Mutating an antibody Fv against human Thy-1

The site on human Thy-1 membrane glycoprotein posed a mixed chemical problem. A short polar helix carrying histidine and arginines lay beside a loop bearing valines, so a binder had to accommodate charge, hydrogen-bonding groups and nonpolar surface together. All structures and binding outcomes here were predicted from computer-generated interfaces, and none was measured.

Target sequence: QKVTSLTACLVDQSLRLDCRHENTSSSPIQYEFSLTRETKKHVLFGTVGVPEHTYRSRTNFTSKYNMKVLYLSAFTSKDEGTYTCALHHSGHSPPISSQNVTVLRDKLVKC

Starting Fv: VH: QVQLVQSGAEVKKPGASVKVSCKASGYTFTKYLINWVRQAPRQGLEWMGMIFPEYGVARYAQKFKDRVTMTRDTSTSTVYMELSSLRSEDTAVYYCAREDYDDTKILGLKYWGQGTLVTVSS VL: DIVMTQTPLSLSVTPGQPASISCRSSESLLDYKGNNYLYWYLHKPGQPPQLLIYLASNRASGVPDRFSGSGSGTDFTLKISRVEAEDVGVYYCMQGRKVPYTFGGGTKVEIK

Predicted starting complex, target first:
């Protein structure tokens, strides 16, 4: 099971993250979206870590067959950094696959 | 001392809207999520949604998504919950509650407003 | 949404006797650090709900030590070692692992 790409684009005032992955039909895979700023990881959404307090109302998630989509509303320059989509066999093991994308407000393209 | 003070009881007719206020004091208003929870007569507690006052961004339970709006006014440290197209089933006590946290851990809904009774009757 | 199932629906307890309330979730409430995002509240008539236990086993400040929480994953228990008159009310579990937060159906505790 593998993350094949992570891309970012802007829709209205929301950052949209598209995490594309292979889909094996075995047991459910664990996943996590996070943002790293200044070497500190902030959990945004997922089944591994618990989303930080400040992101709980700002995130919306949709899952498709081979793609996980996260929206982060009210995106500002304070949310710039490196976003990661990671897949895990369990919440206690390292990711089995991950991809990242660096997001800067002035370089985001419209979705 | 953390305190949440809600607006007074309301009586409404079906089809109307109600807006309940929740004024916060004793802490940095913008740093904590405020949750809204209701209880209809002889029913359990029901989570309606949450708002993060710093950004004014809310998430709603699917059941209420089309009828509820949560907003805030940072100058008065007040959050609002507005429920539209009221039905008799919306008769309930409505509570605001501050979500406590430590680093990444959610410590629960420790501080609650006193509750606001909304009665919907024809 | 995570479904929370509480049992029993009600308890009638002789004062001084123990009480035990079960809460079961449709999904694990554990995170990778081993925290269980399960919370217990007491709702007394005429008062807002009161947080008793957070993260499955921690007593909130001001809560008597006769209240204890235990369990992990999907199965959780609230115990009252000796029920007092002031403990009457409806007890709710809540999960905070995922939005939307969800409550159990409640357990009414009465004095016999």
């Amino acid at each position: 099971q593998k993350v094949t790409s992570l891309t970012a684009c802007l829709v209205d005032q929301s950052l949209r993250l598209d995490c594309r992955h292979e889909n094996t039909s075995s047991s459910p895979i664990q996943y996590e979206f996070s943002l790293t700023r200044e070497t500190k990881k902030h959990v945004l959404f997922g089944t591994v870590g618990v989303p930080e307090h400040t992101y709980r109302s700002r995130t919306n998630f949709t899952s498709k067959y081979n793609m996980k989509v996260l929206y982060l509303s009210a995106f500002t320059s304070k949310d710039e950094g490196t976003y990661t989509c990671a897949l895990h066999h369990s919440g206690h093991s390292p990711p089995i696959s991950s991809q990242n994308v660096t997001v800067l407000r002035d370089k985001l393209v419209k979705c | 001392q953390v305190q949440l003070v809600q607006s007074g009881a309301e009586v409404k007719k079906p089809g109307a809207s109600v807006k309940v206020s929740c004024k916060a004091s004793g802490y940095t208003f913008t740093k904590y999520l405020i949750n809204w929870v209701r209880q209809a007569p002889r029913q359990g507690l029901e989570w309606m949604g949450m708002i993060f006052p710093e950004y004014g961004v809310a998430r709603y339970a699917q059941k209420f998504k089309d009828r509820v709006t949560m907003t805030r006014d940072t100058s008065t440290s007040t959050v609002y919950m507005e429920l539209s197209s009221l039905r008799s089933e919306d008769t309930a006590v409505y509570y605001c509650a501050r979500e406590d946290y430590d680093d990444t851990k959610i410590l629960g809904l420790k501080y609650w407003g006193q509750g606001t009774l909304v009665t919907v009757s024809s | 949404d995570i479904v929370m199932t509480q049992t029993p629906l009600s308890l009638s307890v002789t004062p001084g006797q123990p009480a035990s309330i079960s809460c079961r979730s449709s999904e694990s409430l554990l995170d990778y650090k081993g925290n269980n995002y399960l919370y217990w509240y007491l709702h007394k008539p005429g008062q807002p709900p009161q947080l008793l236990i957070y993260l499955a086993s921690n007593r909130a400040s001001g809560v008597p030590d006769r209240f204890s929480g235990s369990g992990s994953g999907t199965d959780f228990t609230l115990k009252i070692s000796r029920v007092e008159a002031e403990d009457v009310g409806v007890y709710y579990c809540m999960q905070g692992r995922k939005v939307p937060y969800t409550f159990g159906g409640g357990t009414k505790v009465e004095i016999k």

Numbering ran sequentially along each chain, without an antibody numbering scheme. The starting Fv was the first working design.

Trial 1 evaluated heavy-chain F52H and E54K. The phenylalanine had packed against target T54, and the glutamate had grazed target K78. This binder was predicted to bind more strongly than the start, and both mutations were kept. The histidine retained the packing and hydrogen-bonded to target T54, while the lysine put like charge near target K78. The histidine seemed the likelier help, but neither was tested alone.

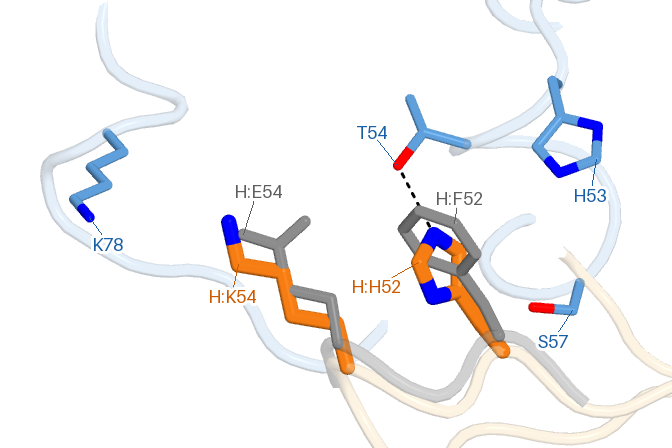
Heavy-chain F52H and E54K near target T54 and K78, with old side chains gray, new ones orange and target residues blue. Only one of the repeated predictions is pictured each time, with dashes for its possible hydrogen bonds; the text goes by what most predictions agree on, which may be fewer bonds.

Trial 2 made light-chain Y37V and R97L. Both old residues had touched target V50, and the arginine had hydrogen-bonded to the target V48 backbone. In this variant, the predicted interaction was greatly weakened, and the pair was dropped. No reliable pose emerged, although neither replacement could have supplied a side-chain hydrogen bond.

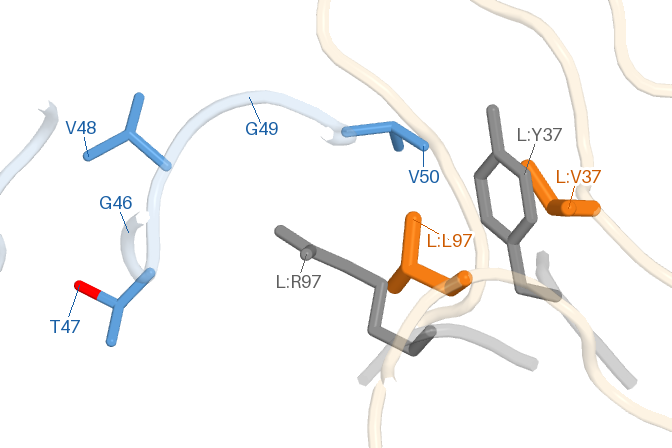
Light-chain R97L and Y37V beside target V48 and V50.

Trial 3 combined heavy-chain V57A and T104D with light-chain K98R. The valine had contacted target S57, R58 and S73, the threonine target E52, and the lysine, faintly, target T47. Predicted affinity increased, and all three entered the working design. The arginine hydrogen-bonded to the backbone of target G46 and T47, the alanine kept a backbone bond to target S57, and the aspartate only brushed target E52. Heavy-chain E99 also gained a salt bridge with target R56. The new polar contacts may have helped, but credit could not be divided.

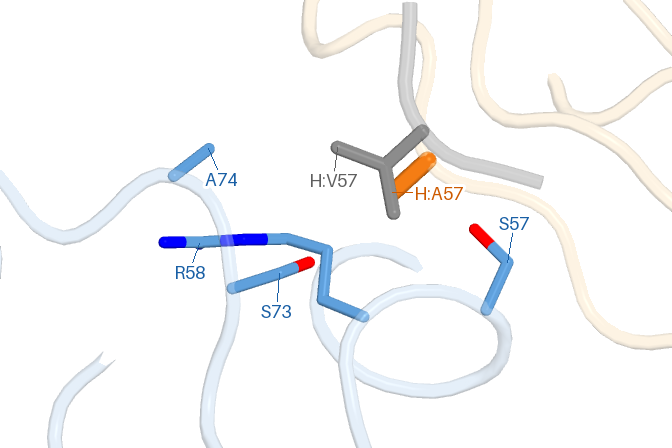
Heavy-chain V57A beside target S57, R58 and S73.

Trial 4 made heavy-chain L33T. The leucine had packed against target H53 and R56, with its backbone hydrogen-bonded to that histidine. By prediction, the variant probably bound about as strongly, and leucine stayed. Threonine added a hydrogen bond to target H53 but gave up the packing, plausibly an even trade.

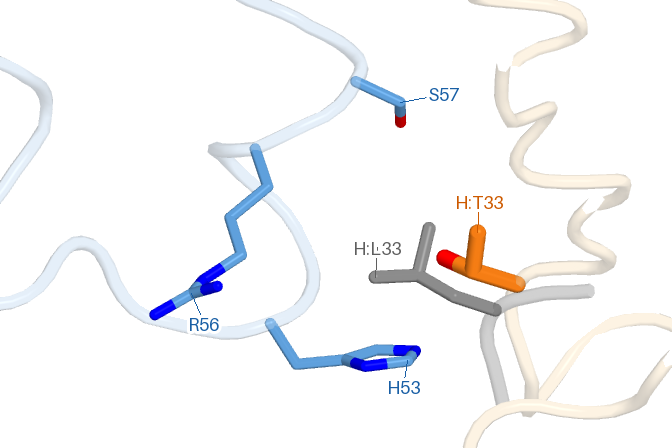
Heavy-chain L33T beside target H53 and R56.

Trial 5 made heavy-chain A57I, where alanine had lain against target R58 and bonded through its backbone to target S57. The computed verdict was strongly destabilizing for binding, so alanine stayed. The complex could not be placed with confidence, leaving crowding by the larger, branched side chain as a conjecture.

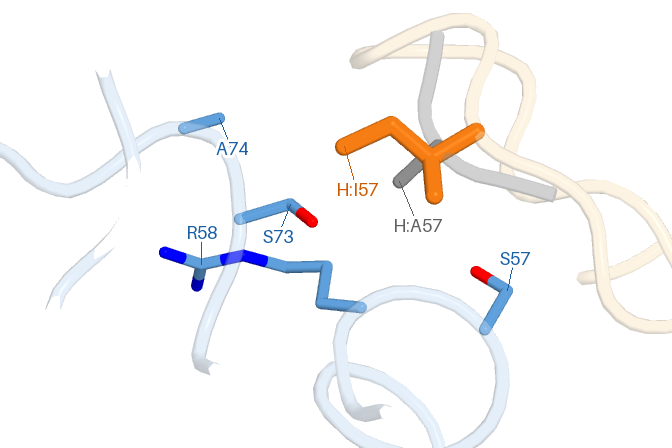
Heavy-chain A57I beside target S57, R58 and S73.

Trial 6 made light-chain V99I, at a valine that had rested against target R56. The variant's predicted binding outperformed the working design, and the mutation was carried forward. Isoleucine scarcely reached that arginine, while light-chain Y32 gained contact with target H92. The local contacts did not explain the improvement.

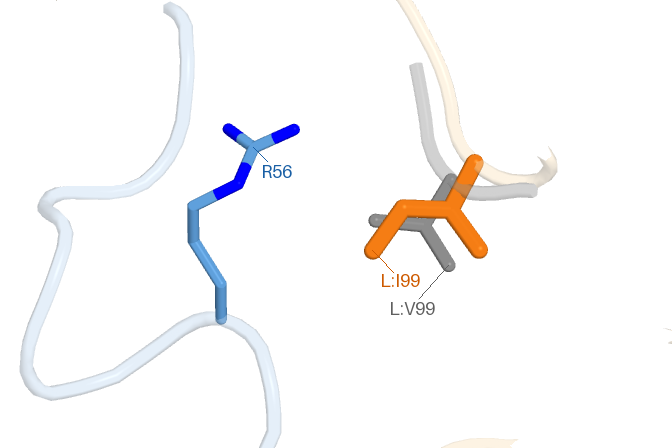
Light-chain V99I beside target R56.

Trial 7 evaluated heavy-chain K31D, H52D and Y101P. The lysine had grazed target H53, the tyrosine had packed against it, and the histidine had contacted target T54 and S57. This binder was predicted to bind far more weakly and was set aside. Without a dependable pose, the added negative charge could not be distinguished from proline's backbone constraint as a cause.

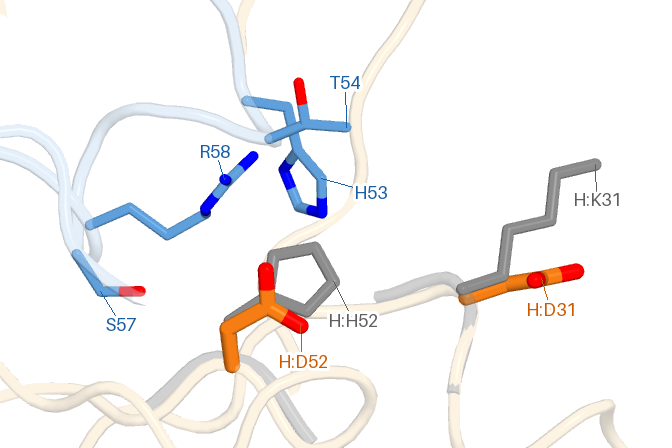
Heavy-chain H52D and K31D near target H53, T54 and S57.

Trial 8 made heavy-chain Y55L, replacing a ring that had lain against target R58 and A74. In this variant, the modelled interaction was greatly weakened, so tyrosine stayed. Leucine touched the same residues, but heavy-chain L33, R59 and E99 lost interactions with target R56. The flat ring may have helped seat the helix against the rest of the binder.

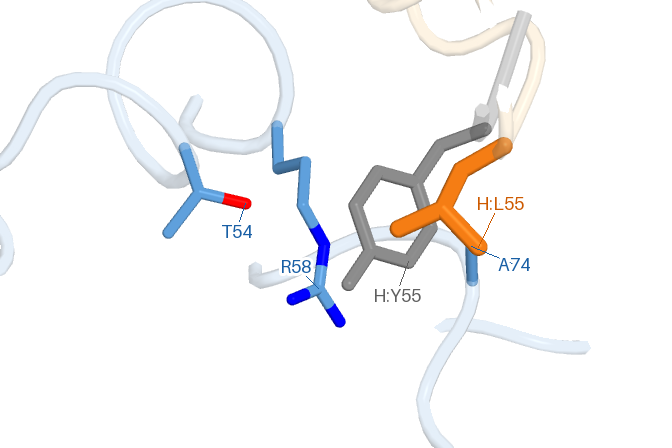
Heavy-chain Y55L beside target R58 and A74.

Trial 9 made the light-chain reversion R98K. The arginine had packed against target T47 and hydrogen-bonded to its backbone. Predicted affinity decreased, and arginine was retained. Lysine kept the packing but lost the bond, which light-chain R97 picked up. The broader guanidinium group probably suited this backbone better than a simple amine of the same charge.

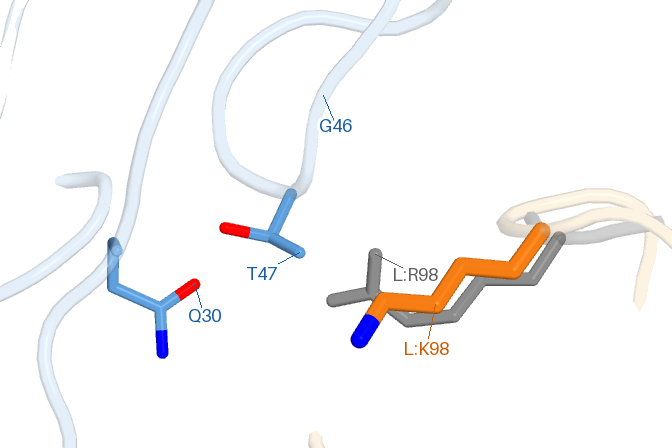
Light-chain R98K beside target G46 and T47.

Trial 10 paired heavy-chain H52L and Y55F. The histidine had contacted target T54 and S57, and the tyrosine target R58 and A74. By prediction, the variant probably bound less strongly, and it was dropped. Both replacements preserved those contacts, although light-chain R98 lost its bond to target T47. Reduced polarity might have mattered, but the local contacts gave no clear reason.

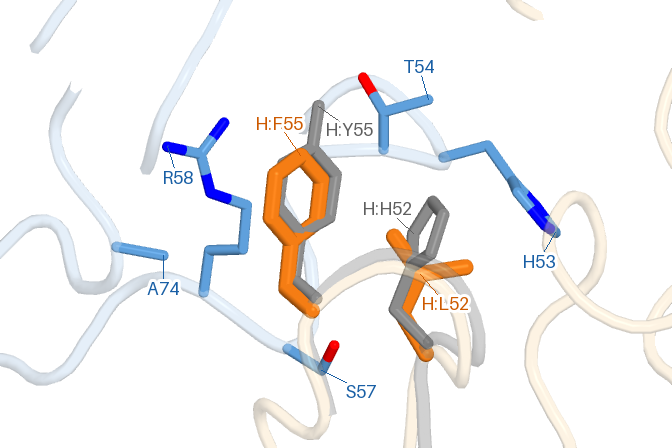
Heavy-chain H52L and Y55F near target T54, R58 and A74.

Trial 11 combined heavy-chain M50V with light-chain Y32H and Y37I. The methionine had packed against target R56 and S57, and the tyrosines against target H92 and V50, respectively. The computed verdict was strongly destabilizing, and none was kept. No trustworthy pose resulted; shrinking several packing residues together may have removed too much surface.

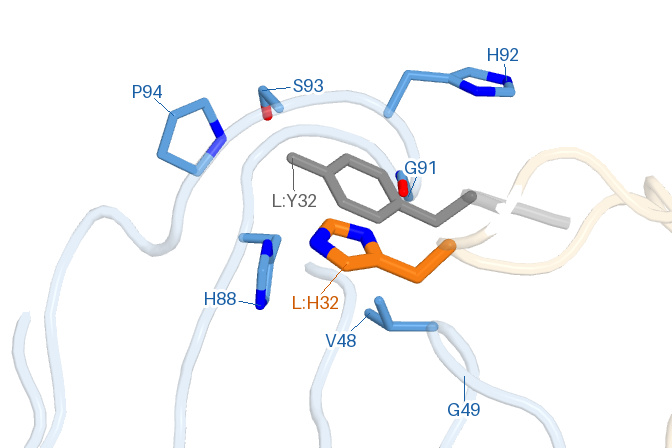
Light-chain Y32H near target V48, G91 and H92.

Trial 12 made heavy-chain K31S, at a lysine that had only skimmed target H53. The variant's predicted binding roughly paralleled the working design, which stayed unchanged. Serine was equally peripheral, suggesting that this position contributed little. Hydrogen bonds from heavy-chain R59 and light-chain Y101 to target R56 disappeared without evident cost.

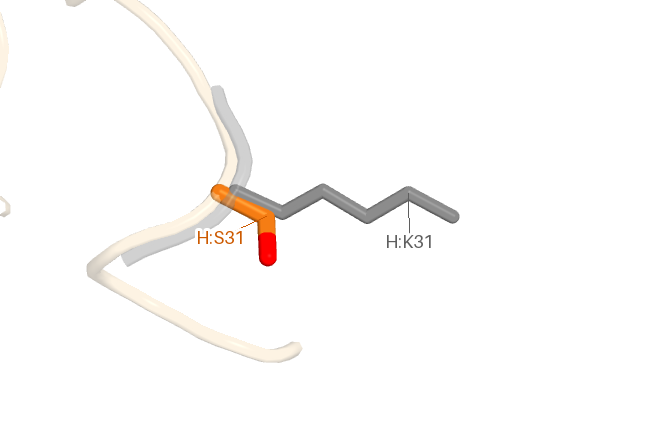
Heavy-chain K31S, with no target residue close enough to draw.

Trial 13 evaluated heavy-chain R59T and light-chain D31L. The arginine had bonded to the target R56 backbone and packed against target S57; the aspartate had brushed target V48, V50 and H92. This binder was predicted to bind far more weakly and was discarded. Its pose was uncertain. Threonine's shorter reach was a possible cause, but the leucine could not be excluded.

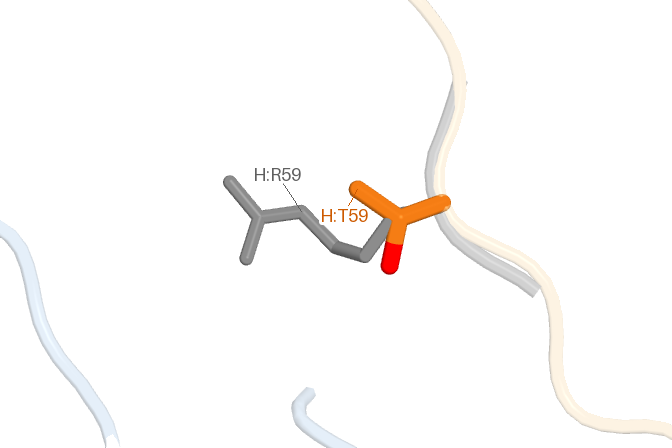
Heavy-chain R59T, with the old binder laid onto the new pose and no target residue close enough to draw.

Trial 14 combined heavy-chain Y55Q and A57D with light-chain Y37W. The old heavy-chain residues had together covered target S57, R58 and A74, and the light-chain tyrosine had touched target V50. In this variant, the predicted interaction was greatly weakened, and nothing was kept. With no reliable placement, ring loss, new charge and added bulk all remained possible causes.

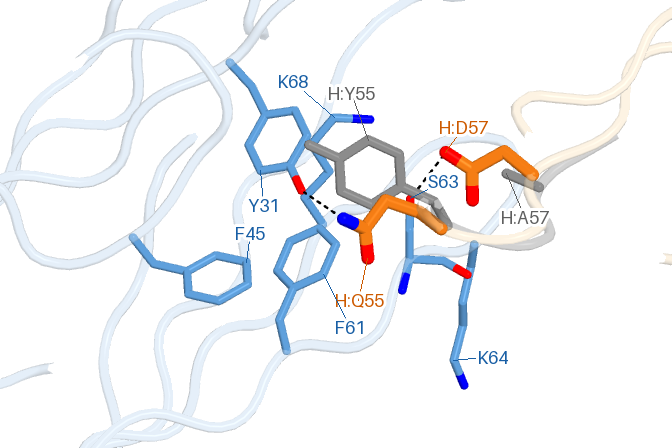
Heavy-chain Y55Q and A57D, with the old binder laid onto the new pose, near target F45, F61 and K64.

Trial 15 made the reversions heavy-chain K54E and A57V and light-chain I99V. The lysine had sat near target K78, the alanine against target S57 and R58, and the isoleucine just within reach of target R56. Predicted affinity decreased, and the working design stood. The like-charge pairing vanished and heavy-chain V57 regained target S73, but backbone hydrogen bonds along the target helix were lost elsewhere. Poorer seating of the helix may have outweighed any electrostatic relief.

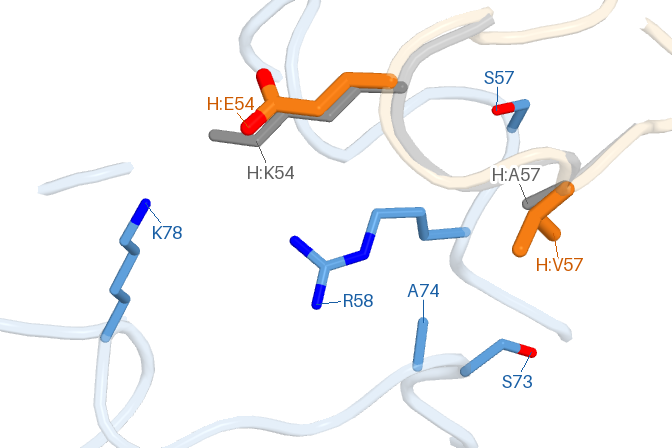
Heavy-chain A57V and K54E near target S57, S73 and K78.

Trial 16 made heavy-chain A57S, at the alanine that had contacted target S57 and R58. By prediction, the variant probably bound less strongly, so alanine stayed. Serine added hydrogen bonds to target S57, while heavy-chain H52 lost its own. The new bonds may not have repaid that loss and the cost of stripping water from the hydroxyl.

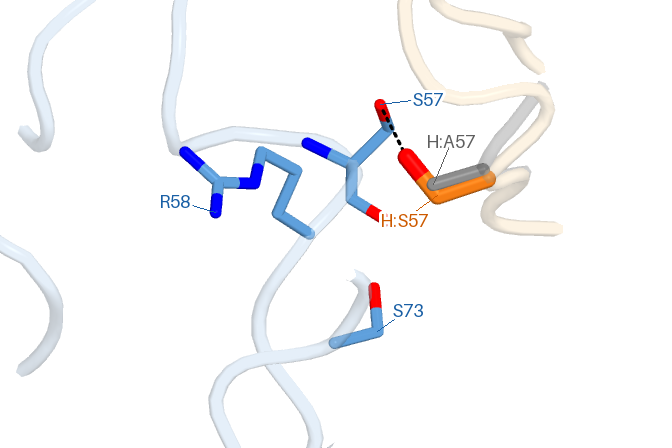
Heavy-chain A57S beside target S57 and R58.

Trial 17 combined heavy-chain Y101P and I106Q with light-chain Y32R. The old residues had packed against target H53, R56 and H92, respectively. The variant's predicted binding fell far short of the working design, and it was dropped. Proline still touched target H53, and glutamine hydrogen-bonded to target R56. Arginine formed a salt bridge with target E32 but approached the positive target K41. The polar gains apparently could not replace the aromatic and aliphatic surface.

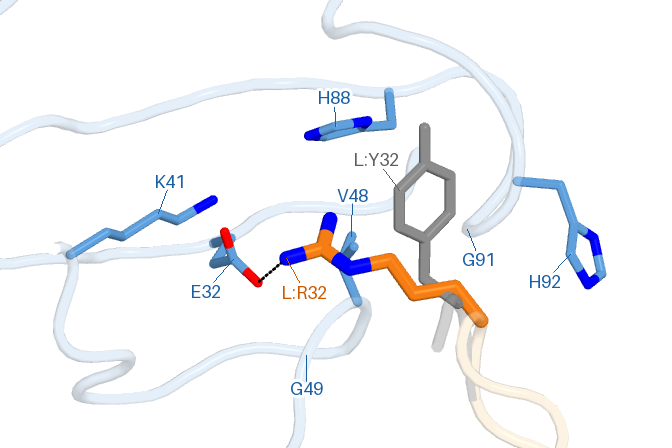
Light-chain Y32R near target E32, K41 and V48.

Trial 18 made heavy-chain L33E, at the leucine that had lain against target H53 and R56. The variant's predicted binding greatly underperformed the working design, so leucine stayed. Glutamate formed a salt bridge with target R56 and a hydrogen bond to target S57, but left target H53, and heavy-chain M50 and H52 lost their packing on the helix. Accommodating the charge probably disturbed the surrounding fit.

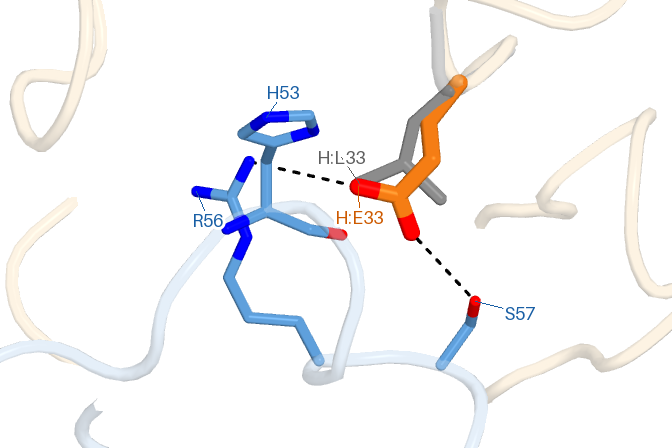
Heavy-chain L33E beside target H53, R56 and S57.

The best design was the one from trial 6, carrying heavy-chain F52H, E54K, V57A and T104D and light-chain K98R and V99I. It was predicted to bind far better than the start, with a confidently modelled interface.

Final Fv: VH: QVQLVQSGAEVKKPGASVKVSCKASGYTFTKYLINWVRQAPRQGLEWMGMIHPKYGAARYAQKFKDRVTMTRDTSTSTVYMELSSLRSEDTAVYYCAREDYDDDKILGLKYWGQGTLVTVSS VL: DIVMTQTPLSLSVTPGQPASISCRSSESLLDYKGNNYLYWYLHKPGQPPQLLIYLASNRASGVPDRFSGSGSGTDFTLKISRVEAEDVGVYYCMQGRRIPYTFGGGTKVEIK

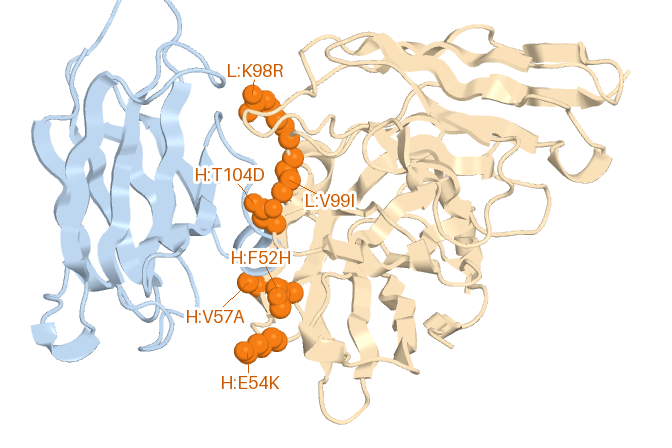
The final complex, with the target pale blue, the binder pale orange and side chains that differ from the start as orange spheres.

The predictions favored a binder that enclosed the target helix from H53 to R58. Heavy-chain L33, M50 and I106 gave target R56 nonpolar packing, while heavy-chain E99 supplied a countercharge and light-chain Y101 a hydrogen bond. Heavy-chain H52, R59 and Y101 also lined the helix, though they were only mutated in combinations. On the heavy chain, position 55 did best with tyrosine, position 57 with small, nonpolar alanine, and position 33 with leucine or threonine, while position 31 tolerated serine.

Along the target loop from T47 to V50, the predictions favored arginine over lysine at light-chain 98, apparently for backbone hydrogen bonding, with light-chain R97 and Y37 covering target V50. Isoleucine was preferred to valine at light-chain 99 for no evident reason. They disfavored isoleucine or serine at heavy-chain 57, glutamate at heavy-chain 33, loss of the ring at heavy-chain 55, and most joint replacements of packing residues. An added hydrogen bond or salt bridge was no assurance of better predicted binding when it displaced existing contacts.